# Editing a minibinder against a fungal Fe2OG dioxygenase

The target, an Fe2OG dioxygenase domain-containing protein from Basidiomycota (possibly a single domain): MHHPYPEVLVEIQEVLETVLGMQFNHVMLNRYEDGGVSIGRHSDTLENKVIASISLGAERQFIFRPREKSAAEPIKLRPADGSLLVMQGDTQVNWKHEIPREPSIKRGRISLTFRQIYA

The starting 91-residue minibinder: QLLYLEAYIYNPDAGLTVYLFALPRNEVVRKILDRLDKIAELLFKKAKEKGKKKKKDEDEPEDGDNEQIQLVEDPYEGRRQLRIRFRATKR

The predicted pose of the binder on its target:
């Protein structure tokens, strides 16, 4: 049975599965219309400990913060258009991440976040 | 065809493992990314026109194998992030 995804999403998921040696069964697309749109600190759910996210459009700051402040310093990244962020291991257990506001950014951003969840 | 590693952040004591790759800049990948961008923009345009999660236009899903469209308020500013979710049947 084919997935209920549009064809291009099936194609990119299969490429990611091949390149990363993993399986995914879920993709979530998020749209940030401009820099005024943000997402606060959170962690993603984990069922097979790997989350892969493609960024399209405007670069936005992406910050990892440890849940336990004394464990490490925050890590700041800025994923470019056409980049792939892969989070593995205990990252979602021990860290939160966010995309803060950047009012000067007027372009939109879309992320495609792939993961495997149990039914 | 190959991923270019831009950053690798590994801190086993703090439980962090993160890779940031640049996708190849060749013509094949560029075309795939352009198709993704166009399809994603169309999906979000369709979602915005409905104003709510679309439940029943083509066929109503029976098993929860459905497209889910959510508008998520930004709790700090009232600006909306749009989400679209797809789940495959078990592989």
């Amino acid at each position: 049975m084919h997935h209920p995804y549009p064809e291009v999403l099936v194609e990119i998921q299969e490429v990611l599965e091949t390149v990363l040696g993993m399986q995914f069964n879920h993709v979530m697309l998020n749209r940030y219309e401009d820099g005024g749109v943000s997402i606060g600190r959170h962690s993603d759910t984990l069922e097979n400990k790997v989350i892969a996210s493609i960024s399209l459009g405007a670069e936005r700051q992406f910050i990892f913060r440890p849940r336990e402040k004394s464990a490490a310093e925050p890590i700041k990244l800025r994923p470019a258009d056409g980049s792939l962020l892969v989070m593995q291991g205990d990252t979602q257990v021990n860290w939160k991440h966010e995309i803060p506001r950047e009012p000067s950014i007027k372009r939109g951003r879309i992320s495609l976040t792939f993961r495997q969840i149990y039914a | 065809q190959l991923l270019y590693l831009e950053a690798y952040i590994y801190n086993p004591d703090a439980g962090l493992t993160v890779y940031l790759f640049a996708l190849p800049r060749n013509e094949v990948v560029r075309k795939i990314l352009d198709r993704l961008d166009k399809i994603a923009e169309l999906l979000f345009k369709k979602a915005k026109e409905k104003g709510k999660k679309k439940k029943k236009d083509e066929d109503e899903p029976e098993d929860g194998d459905n497209e889910q469209i959510q508008l998520v308020e930004d709790p700090y500013e009232g600006r909306r992030q749009l989400r679209i979710r797809f789940r495959a049947t078990k592989r």

The binder lays a strand along target Leu84 to Gln88 and sets its first helix against a hydrophobic patch including target Val8, Ile12, Leu56 and Leu112. Its C-terminal stretch follows target Asn25 to Arg31. All structures and outcomes here are computer predictions, with no binding measured.

## 1. F21Y

Binder Phe21 pairs its backbone with target Leu84 and rests against Leu84 and Val86. With tyrosine, predicted affinity holds steady. The contacts are the same, so the hydroxyl seems to add nothing, and Phe21 stays.

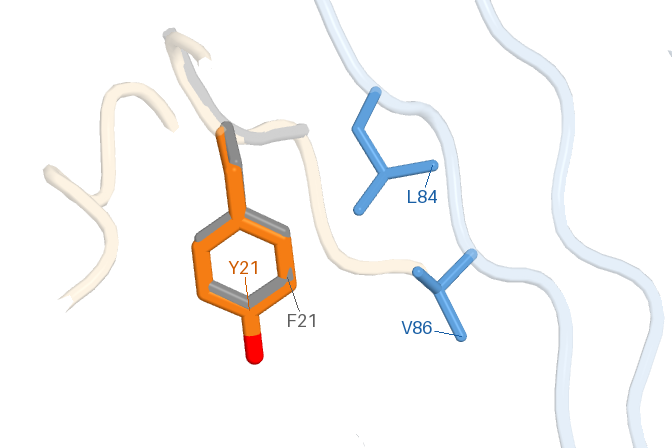
F21Y beside target Leu84 and Val86, with the old side chain gray, the new one orange and target residues blue. Only one of the repeated predictions is pictured each time, with dashes for its possible hydrogen bonds; the text follows the consensus of the predictions, so the two can differ.

## 2. R80L + R83Y

Binder Arg80 grazes target Val37, and binder Arg83 lies against target Met28. Predicted affinity falls, and the pair is dropped. The binder repositions: its Leu80 backbone bonds to target Arg31, and its Tyr83 meets target His26 and Ile117. Lost links to target Glu33, Ser38 and Arg101 may outweigh those gains.

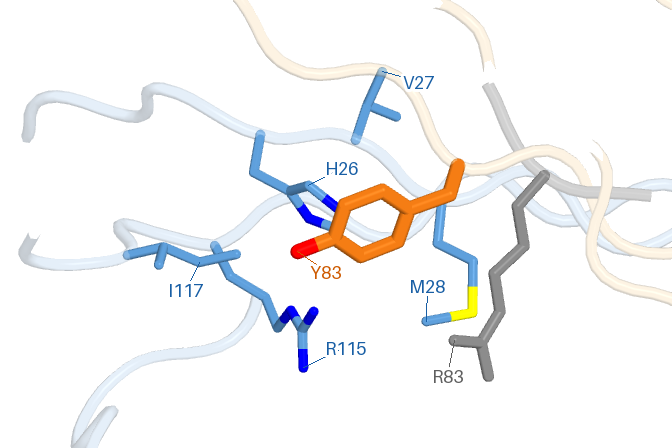
R83Y near target His26, Met28 and Ile117, with the old binder overlaid on the new pose.

## 3. T17D + L82R

Binder Thr17 touches target Gln88 and makes backbone hydrogen bonds to it and Thr91. Binder Leu82 pairs its backbone with target Arg31. Predicted affinity rises, and both edits carry forward.

Those bonds survive, and binder Asp17, a good acceptor, adds a hydrogen bond to target Gln88. Nearby, binder Leu16 gains target Phe64 and binder Val18 gains target Met87. A better-seated strand could explain the rise, though neither edit can claim it alone.

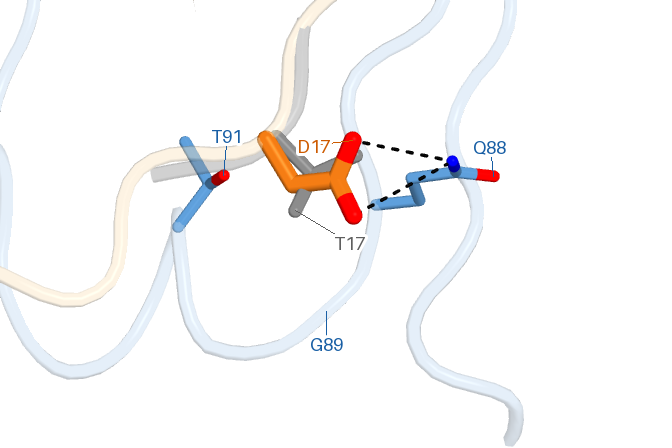
T17D beside target Gln88, Gly89 and Thr91.

## 4. G64Q + R85Q

Binder Gly64 has no lasting target contact. Binder Arg85 touches target His26 and Met28, close to the like charge of Arg115. This design's predicted affinity falls, so it is set aside. Binder Gln85 hydrogen-bonds to target Asn30, while Gln64 finds no partner. The binding arrangement moves and binder Glu41 loses its salt bridge to target Arg31, perhaps costing more than removing the repulsion saves.

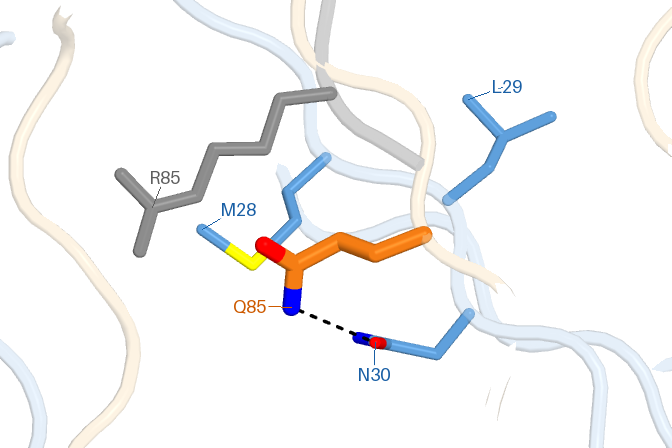
R85Q near target Met28, Leu29 and Asn30, with the old binder superimposed.

## 5. F86R

Binder Phe86 nestles among target Tyr5, Pro6, Leu9, Val27 and Leu29, its backbone paired with Val27. With arginine here, predicted affinity rises, giving a new best design so far.

Arg86 itself holds no steady contact. Instead the binder rearranges, its Asp65 forming a salt bridge with target Arg101 and its Asn66 a hydrogen bond with target Asn30. The benefit is probably indirect: a charge suits that greasy site poorly, which may free the target strand to pair with another binder segment.

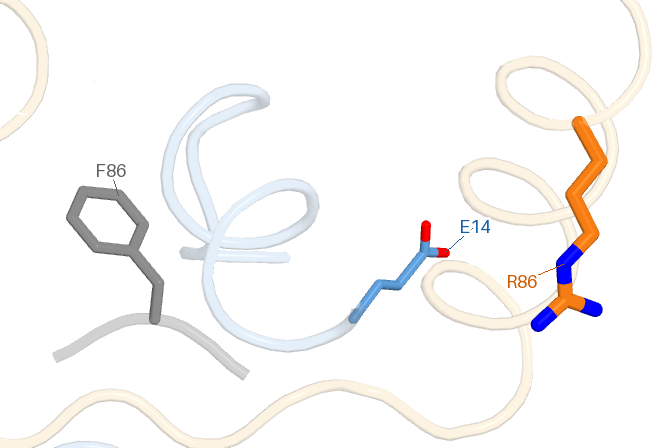
F86R near target Glu14, with the old binder overlaid on the new pose.

## 6. Q81T

Binder Gln81 now only brushes target Tyr5 and Val10. Threonine leaves predicted affinity about level. It makes no persistent contact, suggesting there was little to lose, and Gln81 stays.

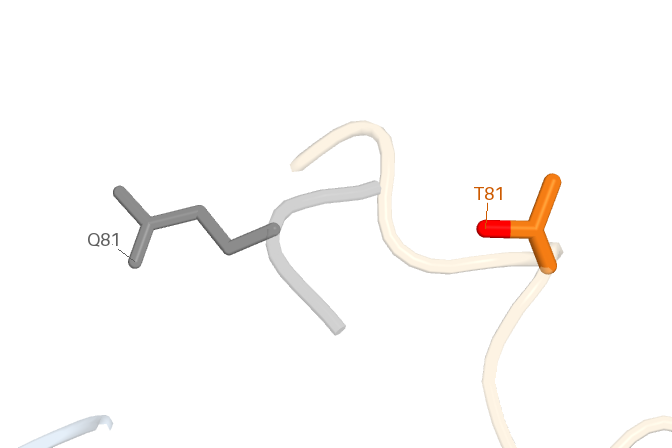
Q81T with the old binder superimposed and no target residue near enough to draw.

## 7. R82L

In the best design so far, binder Arg82 forms a salt bridge with target Glu17. Restoring leucine makes predicted affinity fall sharply. Leu82 pairs its backbone with target Leu29, and binder Arg79 moves beside target Asn30, Tyr32 and Ile39, resembling the earlier layout. Arg82 is retained, and its charge likely helps hold the newer arrangement.

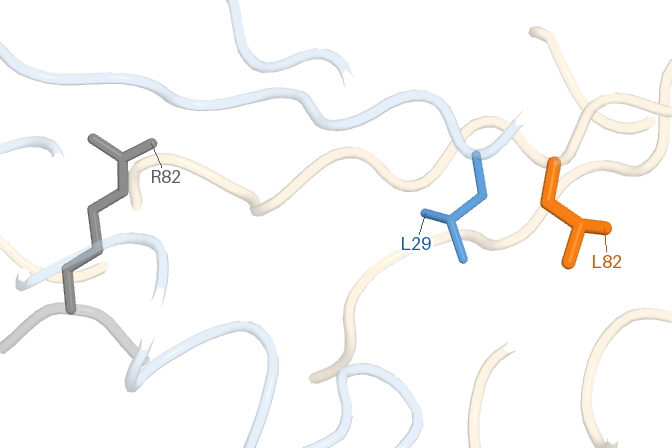
R82L beside target Leu29, with the old binder overlaid on the new pose.

## 8. L3F + R85T

Binder Leu3 touches target Val19, while binder Arg85 lies against target Glu11 and forms a salt bridge with Glu14. Predicted affinity hardly moves, and neither edit is kept. Binder Phe3 reaches target Leu84 as well as Val19, and Thr85 loses touch with the target. The effects could cancel, or both could be small.

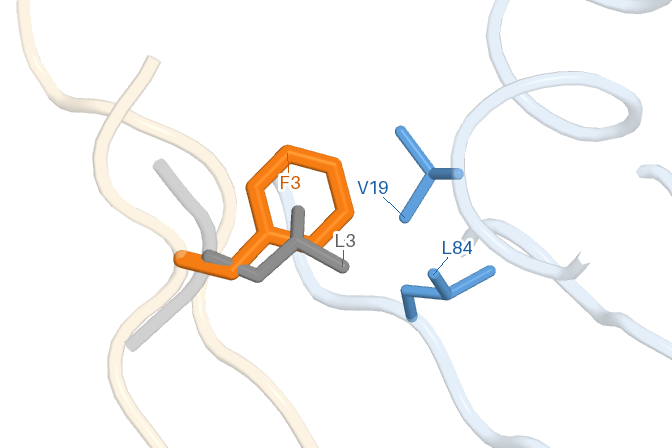
L3F beside target Val19 and Leu84.

## 9. F21Y

Tyrosine is tried on the rearranged binder, where Phe21 still lies against target Leu84 and Val86. Again, predicted affinity is essentially unchanged. The backbone bond and ring contacts persist, so either aromatic seems to serve. Phe21 remains.

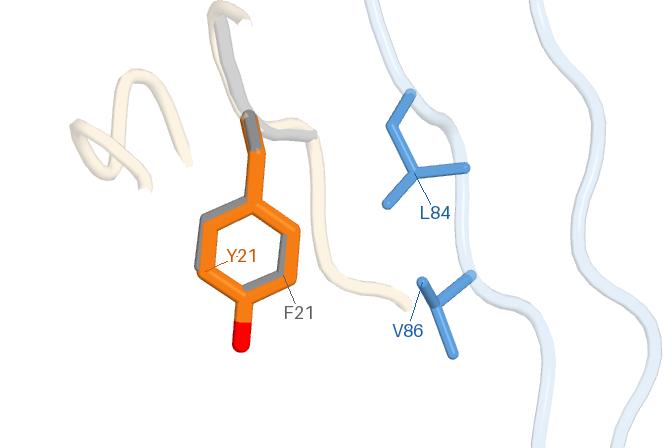
F21Y against target Leu84 and Val86.

## 10. L33I + F44S

In the first helix, binder Leu33 touches target Leu56, and binder Phe44 covers target Leu29, Asn30 and Arg31. A large fall in predicted affinity rules the pair out. Binder Ile33 only skims target Leu56 and Asp81, and Ser44 scarcely reaches target Arg31. Binder Leu36 also loses target Val8 and Leu9. The helix probably loosens, though the blame cannot be divided.

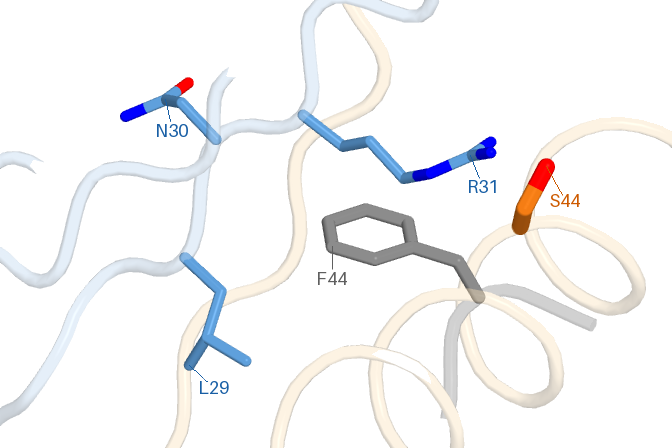
F44S beside target Leu29, Asn30 and Arg31.

## 11. I9R + L36F

Binder Ile9 rests on target Ile75 and Leu77. Binder Leu36 sits among target Val8, Leu9, Ile12, Leu56 and Leu112. Predicted affinity falls steeply, and both edits are discarded. Binder Arg9 makes no lasting contact, while Phe36 lies against target Leu56, Gly57 and Ile110. Either a charge at a hydrophobic spot or a ring too bulky for leucine's place could be responsible.

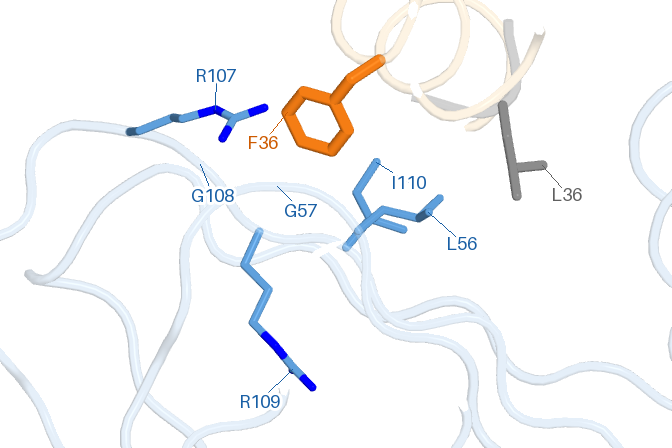
L36F near target Leu56, Gly57 and Ile110, with the old binder superimposed.

## 12. R85T

This time binder Arg85, which contacts target Glu11 and Glu14, is changed alone. Predicted affinity stays about the same. Thr85 has no steady partner, so the salt bridge looks dispensable, and L3F probably did little in design 8. Arg85 stays.

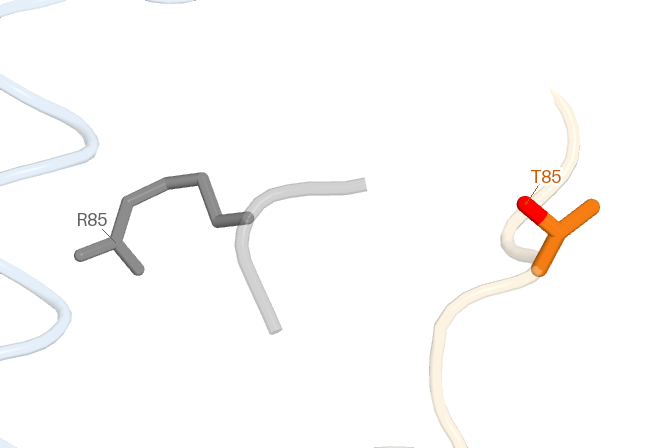
R85T with the old binder overlaid and no target residue within drawing range.

## 13. L36E

Binder Leu36 fills the patch formed by target Val8, Leu9, Ile12, Leu56 and Leu112. With glutamate, predicted affinity falls a long way. Glu36 touches only target Ile110, and binder Leu33 loses target Leu56. Burying a carboxylate among hydrocarbon side chains is costly, which likely drives it off the patch. Leu36 is kept.

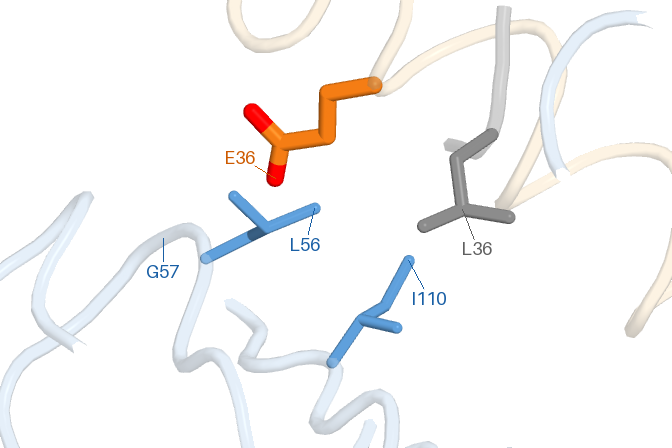
L36E near target Leu56, Gly57 and Ile110, with the old binder superimposed.

## 14. P24D

Binder Pro24, in the loop after the pairing strand, makes no stable target contact. Predicted affinity rises with aspartate, and this becomes the best design so far.

Asp24 touches target Gly82 and forms a backbone hydrogen bond with it. Binder Leu23 gains target Ile54, and binder Arg30 forms a salt bridge with target Asp81. Since Asp24 sits near that same negative charge, the gain may owe more to replacing proline, which is rigid and lacks a backbone NH, than to adding an acid.

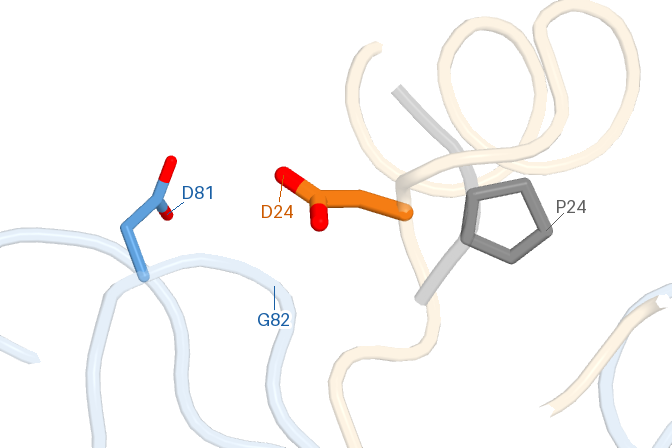
P24D beside target Asp81 and Gly82.

## 15. K55L

Binder Lys55 lies in a loop without a regular target partner. There is no real change in predicted affinity. Leucine finds no partner either, as expected away from the interface, and Lys55 remains.

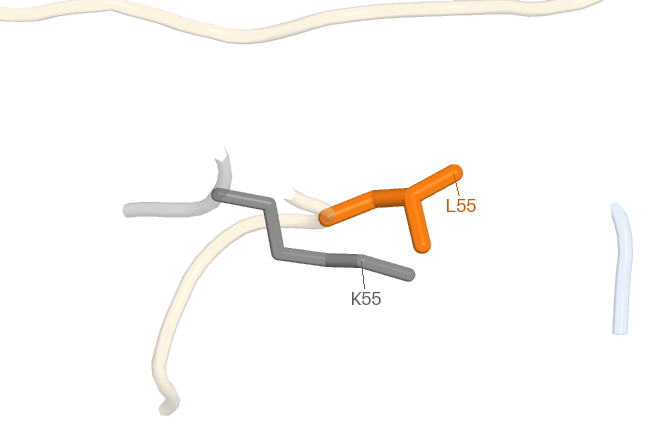
K55L with the old binder overlaid and no target residue close enough to show.

## 16. L16M

Binder Leu16 leans on target Phe64 and Trp95. Predicted affinity comes out much the same with methionine, so leucine stays. The flexible Met16 also reaches target Ile75 and Thr91, but these added contacts bring no evident benefit.

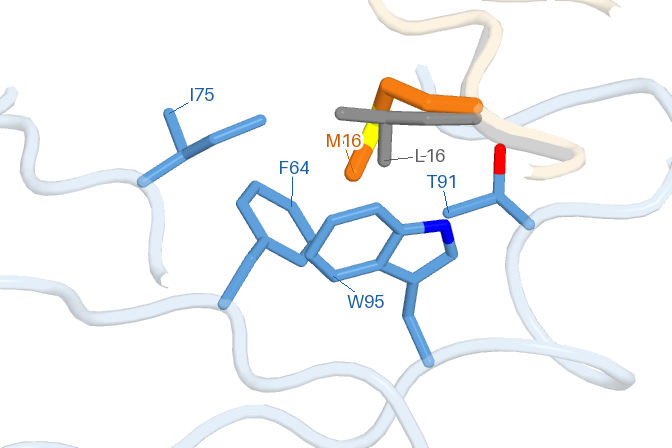
L16M among target Phe64, Ile75, Thr91 and Trp95.

## The resulting binder

The best overall is design 14, carrying T17D + P24D + L82R + F86R. Its predicted affinity is far above the start, and its interface is modelled with confidence.

Final sequence: QLLYLEAYIYNPDAGLDVYLFALDRNEVVRKILDRLDKIAELLFKKAKEKGKKKKKDEDEPEDGDNEQIQLVEDPYEGRRQRRIRRRATKR

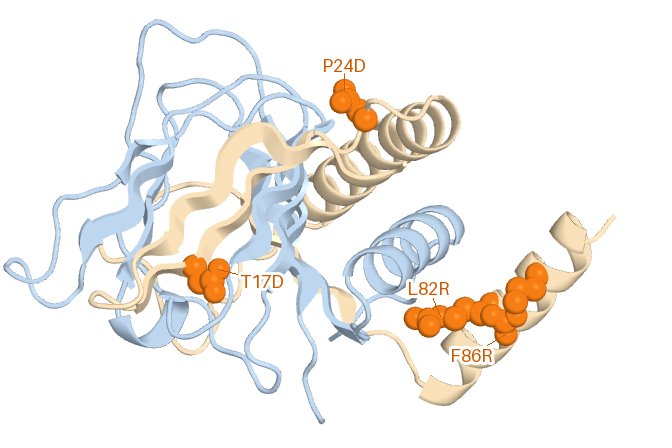
The final complex, with the target pale blue, the binder pale orange and side chains that differ from the start as orange spheres.

## What this target wants

The predictions favor backbone pairing along two target strands. Binder Gly15 to Phe21 follows target Thr91 back to Leu84, with leucine or methionine at 16, either phenylalanine or tyrosine at 21, and Asp17 bonding to target Gln88. Binder Glu67 to Glu73 follows target Arg31 back to Asn25.

They also favor hydrophobic anchors, most clearly leucine at binder 36 against target Val8, Leu9, Ile12 and Leu112. Binder Ile9, Leu33 and Phe44 look worth preserving too, although each was changed only alongside another edit.

Binder Arg82, facing target Glu14 and Glu17, is favored in the final arrangement, whereas Arg85's salt bridge appears optional. Side chains at binder 55 and 81 seem to matter little.

The predictions argue against an acid at binder 36, proline at 24 and leucine at 82 in this arrangement. Arginine is preferred to phenylalanine at 86, apparently because it lets the binder settle differently, so even a snug residue should be judged by the whole interface it produces.